# Side-chain chemistry of a minibinder against a Xanthomonas JAB domain

The site considered here, on a JAB domain-containing protein from Xanthomonas, poses a problem of mixed chemistry. Leucine, alanine and proline lie among charged and polar residues on a largely helical surface, so a binder must cover nonpolar groups without stranding their neighbours away from water. All structures and outcomes below are predictions from a model, and none has been checked by experiment.

The target sequence is: MGGLPIHSPDQAGSYLVARCAHLSHEVFGVVFLDNKHHILATEHLFSGTIDGCDVHPRVVAKRALDLNAVAVILFHNHPSGNPEPSEADRKVTQHLQEALGLLDIRVLDHLVIGGRQHTSLAARGWV

The starting design, a 64-residue minibinder, is: DDEEEKENVRRIRRLIERLAREGPPSQREVVEWIVKLLLRLLKRNPKMTEERVVRIFEFFIKNN

Computed backbone of the complex, before any changes:
């Protein structure tokens, strides 16, 4: 994964399930990608429920620019094990797409991790 | 075309300076970050439009 490009939701999902499946709390994170979609970094940027946690576009943008990322994959986990995206998840995704789009940084997907399952918002046509 | 880009860079720099000066005093750290961001973007794209500068500034002021 770190040396190979990410080309599908299943590749990203497997990578993120391995990193998130055991977590007992919500994190929101970002996979930062170069122009060939190789992973530059994977960072857990916010902790707490998406409903009660502000995801700050400036923090995401700053890290993306510091890493020279041109694309990102967003992710977060549901400790319940339910990988179904909420309305809040869709809104955060749209908000970050707007922020990063102003900077010519693509949001390729948002993956919701629930246990060993994942849901791709891009596969749903929501990215 | 070189002269158009140089003139655009000068115009955009003046706009960035004005926005920074007129930006909210309570958010000086964010304003400074936005200025650095915009100058970085201008270096990469000397044809950046005034509209895009204003949209970036307003977005990150509102959604810091």
């Amino acid at each position: 994964m770190g040396g190979l490009p990410i080309h599908s939701p299943d590749q990203a999902g497997s990578y993120l399930v391995a990193r998130c499946a055991h977590l007992s709390h919500e994190v929101f994170g970002v996979v930062f990608l170069d122009n060939k979609h190789h992973i530059l970094a994977t960072e857990h940027l916010f902790s707490g429920t998406i409903d009660g946690c502000d995801v700050h576009p400036r923090v995401v943008a700053k890290r993306a620019l510091d890493l020279n990322a041109v694309a990102v994959i967003l992710f977060h986990n549901h400790p319940s094990g339910n990988p179904e995206p909420s309305e809040a998840d869709r809104k955060v995704t749209q908000h970050l797409q707007e922020a990063l789009g102003l900077l010519d940084i693509r949001v390729l997907d948002h993956l919701v991790i629930g246990g060993r399952q994942h849901t791709s918002l891009a596969a749903r046509g929501w990215v | 075309d070189d002269e158009e880009e140089k003139e655009n860079v000068r115009r955009i720099r003046r706009l960035i300076e004005r926005l920074a000066r007129e930006g909210p005093p309570s958010q000086r750290e964010v304003v400074e970050w936005i200025v650095k961001l915009l100058l970085r973007l201008l270096k990469r794209n000397p044809k950046m439009t005034e509209e895009r500068v204003v949209r970036i500034f307003e977005f990150f002021i509102k959604n810091n």

The binder presents its second and third helices and its C-terminal loop to the target. Each round mutates the running best, initially the starting design, and is compared with it. All mutations are in the binder.

## The two contact helices

Round 1 combines R44K in helix 2 with I61L in helix 3, and the pair is predicted to be harmless, with no clear gain. The binder's R44 hydrogen-bonds to target N68, whereas the shorter lysine finds no lasting partner. Position 61 stays clear of the target with either side chain. The bond to N68 appears dispensable, and the starting design remains the running best.

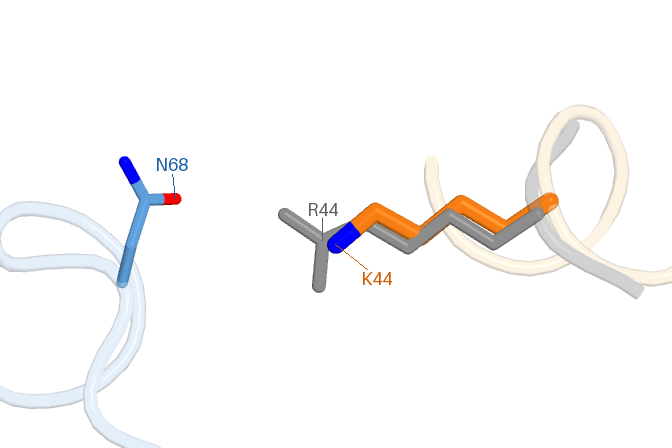
R44K beside target N68, with the old side chain gray, the new one orange and the target blue. The close-ups each come from a single predicted structure, whose polar contacts are dashed; the discussion ignores those that don't recur across predictions.

In round 2, W33Q in helix 2 and F59M in helix 3 give a poorer predicted binder. Tryptophan covers target R58, A61 and K62, while glutamine reaches only R58, albeit with a hydrogen bond. Methionine retains target E98, A99 and L102 but loses P57 and H95. New contacts from binder R44 and I56 do not compensate. Lost aromatic surface is a plausible cause, though it cannot be apportioned between the mutations, and both are dropped.

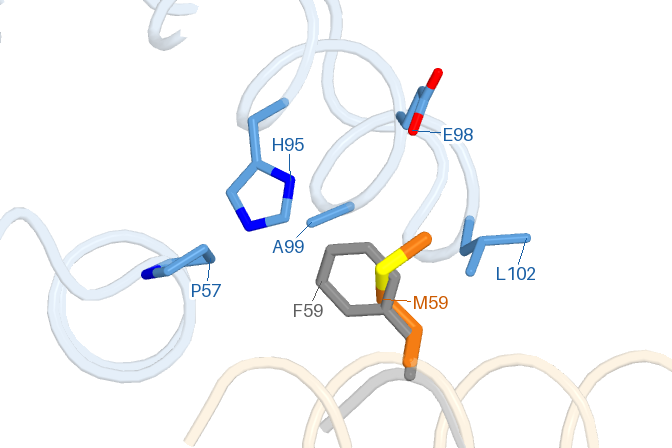
F59M with target P57, H95, E98, A99 and L102.

Round 3 tests I56R in helix 3, which is predicted to be very harmful. Isoleucine rests against target L102, and with arginine the model no longer places the binder reliably. A long, charged side chain probably cannot be accommodated against this nonpolar surface, so isoleucine stays.

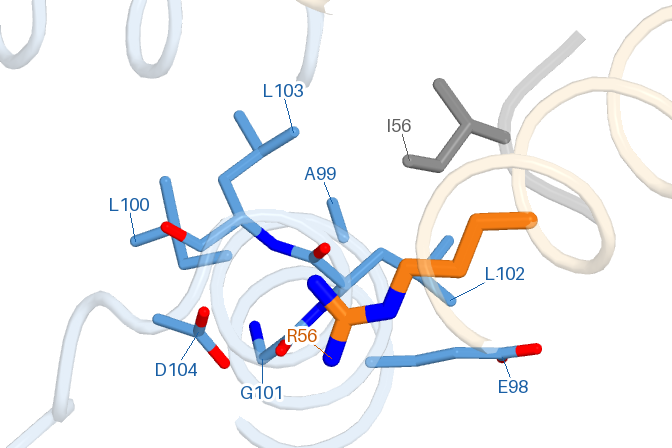
I56R, laid onto the earlier design's pose, with target residues E98 to D104.

With L37Q in helix 2 and F60E in helix 3, the round 4 variant is far less likely to bind, by the model. Binder L37 meets target L103, and F60 sits among target P57, R58, A61, A99 and L103. The variant has no well-defined binding mode and is discarded. Burying a carboxylate there would be costly, even near R58, but the two mutations are not separated.

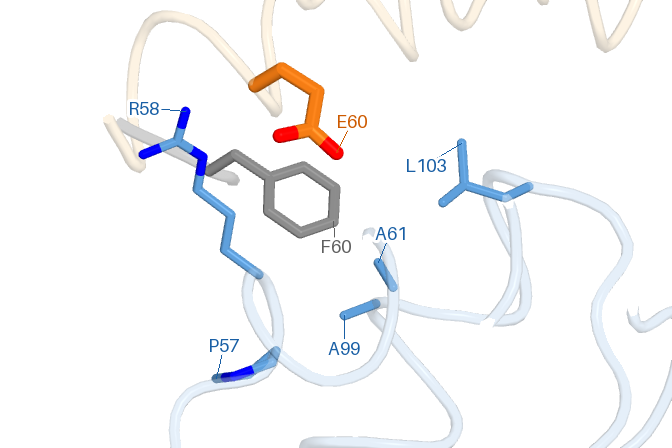
F60E with target P57, R58, A61, A99 and L103.

## The margins of the helical face

Round 5 pairs R44K in helix 2 with V53A in helix 3 and yields a better predicted binder. Lysine again gives up the hydrogen bond to target N68, and neither valine nor alanine at 53 holds a contact with the target. The contacts do not explain the gain. Comparison with round 1 hints at V53A, perhaps through alanine's preference for helices, but it is not tested alone. Both mutations enter the running best.

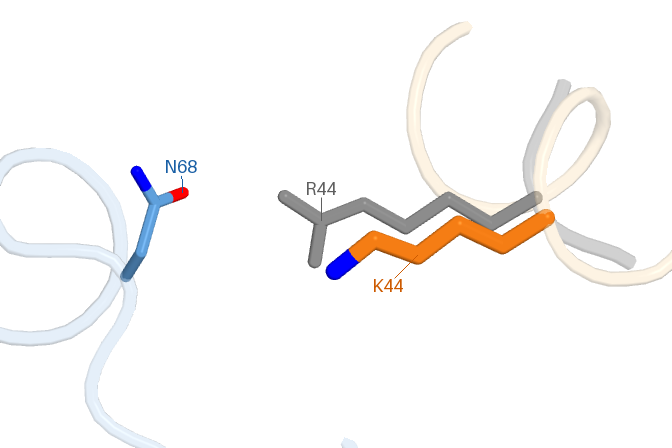
R44K beside target N68.

L41R in helix 2 and N64P at the C-terminus, made together in round 6, are predicted to be helpful. Leucine only grazes target L103, whereas arginine lies against it, hydrogen-bonds to its backbone and forms a salt bridge with target D104. Proline preserves the backbone hydrogen bond from position 64 to target R58. Elsewhere, binder R52 and I56 gain contact with target L102 and L103 respectively, while binder R40 lets go of target L65 and N68. The new charge pair is an attractive explanation, although proline may contribute by stiffening the tail. Both are carried forward.

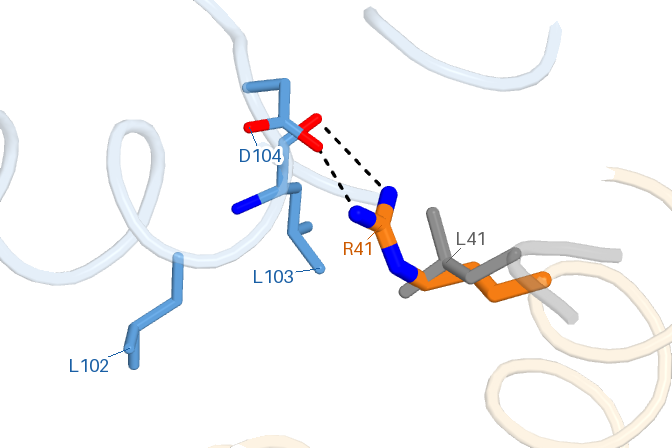
L41R with target L102, L103 and D104.

Round 7 introduces L37A in helix 2, and the variant is more likely to bind, by the model. Leucine lies against target L103, while alanine only brushes L65 and L103. Binder R40 recovers its contact with target L65 and its hydrogen bonds to the L65 backbone and N68. Binder R41 leaves L103 but bonds to the L102 backbone and keeps its salt bridge, and R52 loses its packing against L102. Removing bulk may let helix 2 settle more comfortably. This variant becomes the running best.

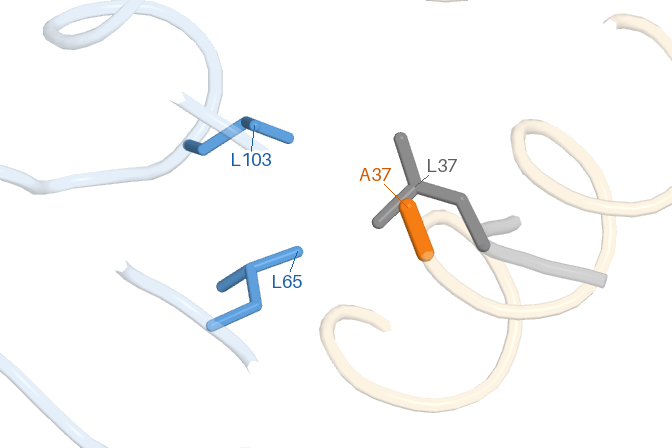
L37A with target L65 and L103.

## The hydrophobic patch and its surroundings

In round 8, R41F in helix 2 and F59L in helix 3 make a much poorer predicted binder. Phenylalanine at 41 touches target L103 and D104 but can supply neither the salt bridge nor the hydrogen bond to the L102 backbone. Leucine at 59 keeps only target A99, giving up P57, H95, E98 and L102. Either loss could matter, and neither mutation is kept.

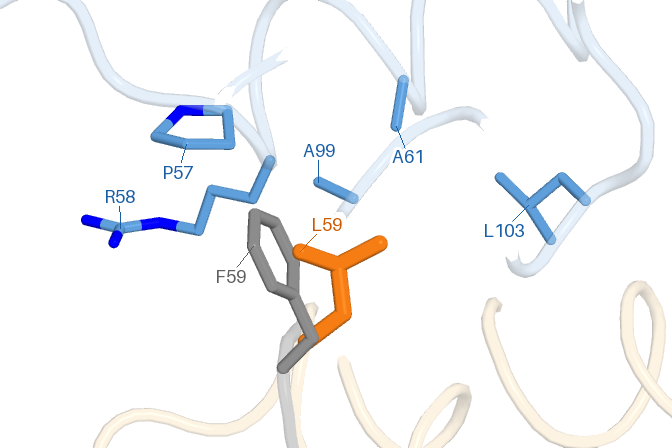
F59L, with the old binder laid onto the new pose, near target P57, R58, A61, A99 and L103.

Round 9 alters a binder loop with G23N and P25D, which together are predicted to be harmless but no help. Neither position engages the target before or after, consistent with a loop that tolerates polar side chains. The running best is unchanged.

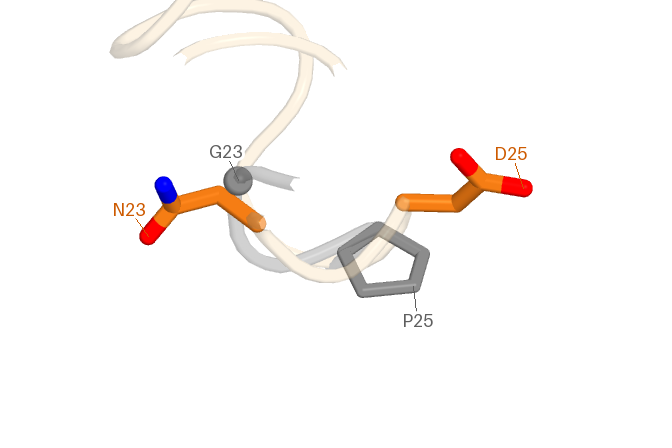
G23N and P25D, with no target residue close enough to be drawn.

F59Y, the helix 3 mutation of round 10, is predicted to be harmful. Tyrosine retains target E98, A99 and L102 but loses P57 and H95. Binder F60 also loses P57, and binder N63 its hydrogen bond to H95. Since only a hydroxyl is added, aromaticity alone is evidently insufficient. Together with the methionine and leucine variants, this suggests a close fit to phenylalanine, which is retained.

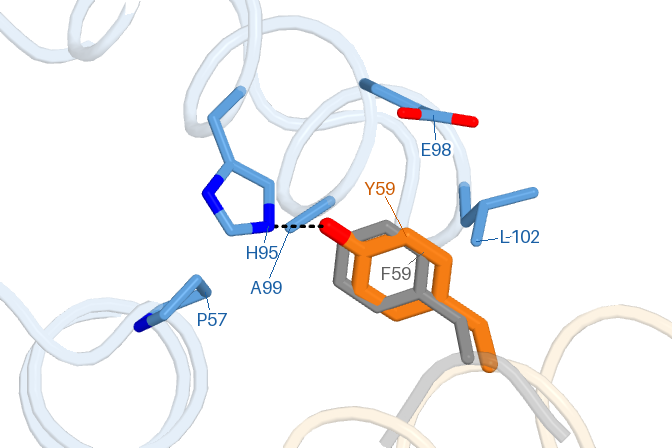
F59Y with target P57, H95, E98, A99 and L102.

Round 11 makes R52G and F60A, both in helix 3, and the model finds binding far less likely. Arginine had hydrogen-bonded to the backbone of target L102, and phenylalanine had filled the space among target P57, R58, A61, A99 and L103. The variant cannot be positioned with any certainty and is set aside. Alanine would leave that space largely empty, and glycine may also weaken the helix.

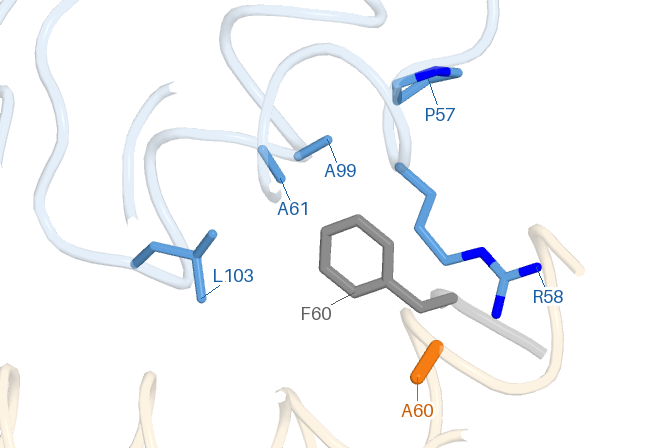
F60A with target P57, R58, A61, A99 and L103.

A poorer predicted binder results from R55I, in helix 3, in round 12. Both side chains lie against target L102, but binder F59 loses target P57 in the variant. The branched isoleucine may nudge the neighbouring ring, or the loss of charge may matter; the contacts do not decide. Arginine stays.

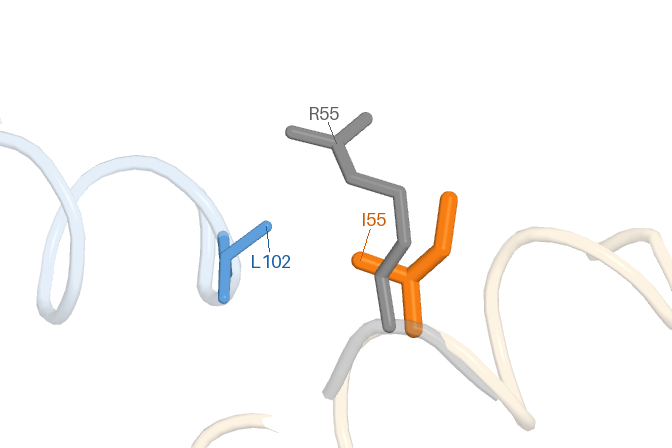
R55I beside target L102.

Round 13 changes helix 3 by F60R alone, and this is predicted to be severely harmful. The ring's contacts with target P57, R58, A61, A99 and L103 give way to an uncertain binding mode. Arginine would put a positive charge in a mostly nonpolar hollow next to target R58. With the glutamate and alanine variants, this points to a need for a large hydrophobic group, and F60 is kept.

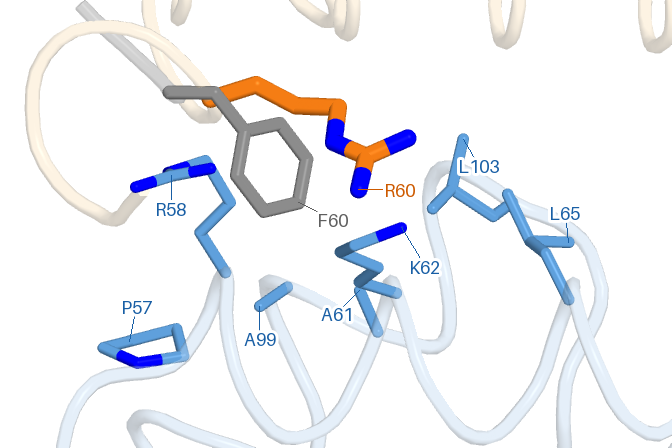
F60R, laid onto the earlier design's pose, with target P57, R58, A61, K62, L65, A99 and L103.

## The polar rim and adjoining helix positions

R40L in helix 2, tested in round 14, is predicted to be harmless, though no improvement. Leucine keeps the contact with target L65 but forfeits the hydrogen bonds to its backbone and to N68. These bonds probably contribute little, as is common where water competes, which tempers their role in round 7. The running best retains arginine.

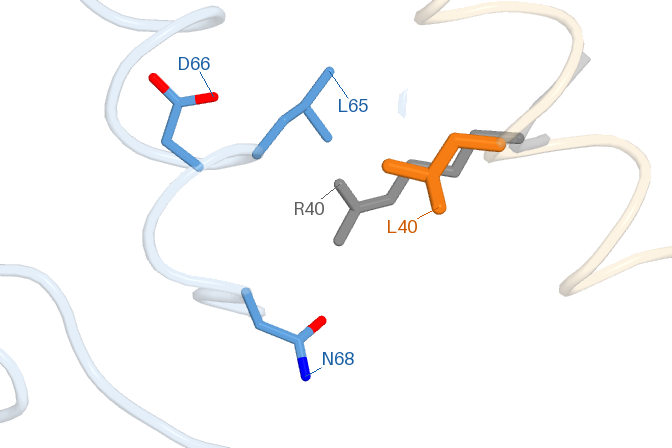
R40L with target L65, D66 and N68.

Round 15 combines V30Q in helix 2 with N63M in the C-terminal loop, giving a far poorer predicted binder. Valine rests on target R58, whereas glutamine only skims R58 and K62. Methionine loses asparagine's hydrogen bond to target H95 and finds no replacement. The binder shifts: its W33 leaves R58 and its R40 loses L65 packing and the N68 bond, although its R41 gains a bond to the L103 backbone. The original residues may jointly steady this end of the interface, and both stay.

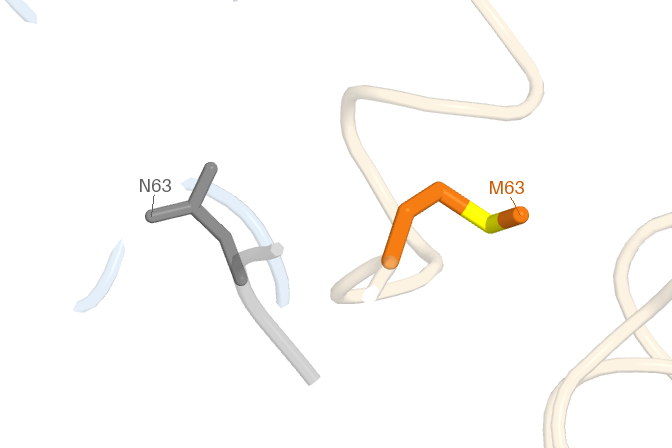
N63M, with the old binder laid onto the new pose and no target residue close enough to be drawn.

In round 16, R41L in helix 2 and I56D in helix 3 are predicted to be very harmful. Binder R41 had engaged target D104 and the L102 backbone, and I56 had covered target L102 and L103. No dependable arrangement of the complex remains, and the pair is rejected. Earlier designs bind in the model with leucine at 41, so suspicion falls mainly on placing aspartate against the target's leucines.

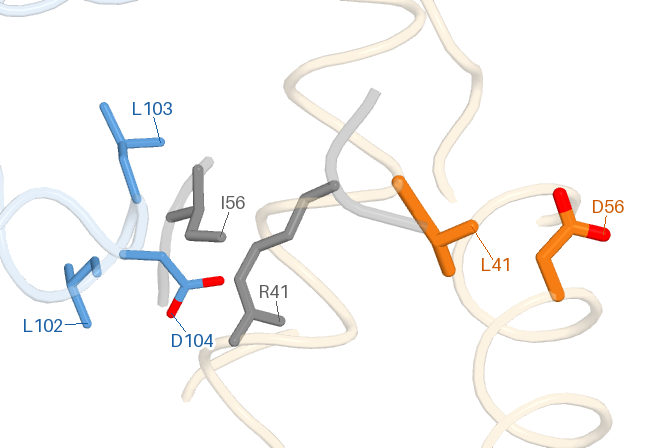
R41L and I56D with target L102, L103 and D104.

The round 17 variant, with V30D in helix 2 and I56W in helix 3, is much less likely to bind, by the model. Valine had met target R58, and isoleucine target L102 and L103; the variant's placement is unresolved. Aspartate could in principle pair with R58, but it sacrifices nonpolar contact, and tryptophan may be too bulky. Their effects cannot be separated, and neither is adopted.

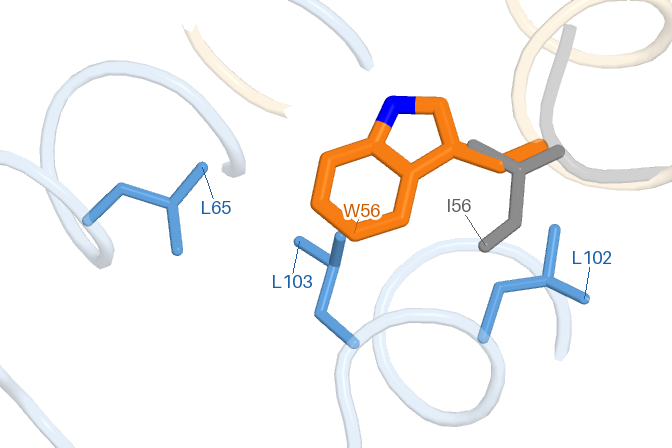
I56W with target L65, L102 and L103.

## The interface as a whole

The overall best design is that of round 7, carrying L37A, L41R, R44K, V53A and N64P. It is a far better predicted binder than the starting design, and its interface is modelled with confidence.

Its sequence is: DDEEEKENVRRIRRLIERLAREGPPSQREVVEWIVKALLRRLKKNPKMTEERAVRIFEFFIKNP

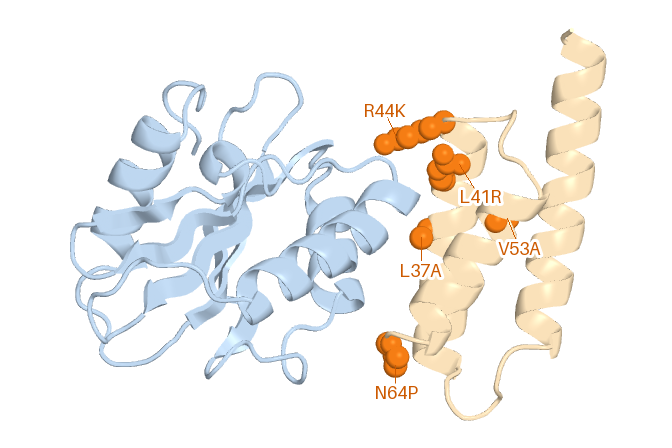
The final complex, with the target pale blue, the binder pale orange and the side chains that differ from the start as orange spheres.

The predictions favor a hydrophobic centre on binder helix 3. Phenylalanine at 59 spans target P57, H95, E98, A99 and L102, phenylalanine at 60 fills the hollow between P57, R58, A61, A99 and L103, and a medium-sized aliphatic residue at 56 covers L102 and L103. Arginine is preferred to isoleucine at neighbouring position 55.

Around this centre, the model favors alanine over leucine at 37. On the evidence of paired mutations only, it also favors arginine at 41 facing target D104, arginine at 52 by the L102 backbone, valine at 30 and tryptophan at 33 over target R58, and asparagine at 63 beside target H95. Hydrogen bonds to target N68 appear optional, and binder positions 23 and 25 seem tolerant. The predictions argue against charge at 56 or 60, probably against extra bulk at 56 or a small residue at 60, and against even a conservative replacement of F59.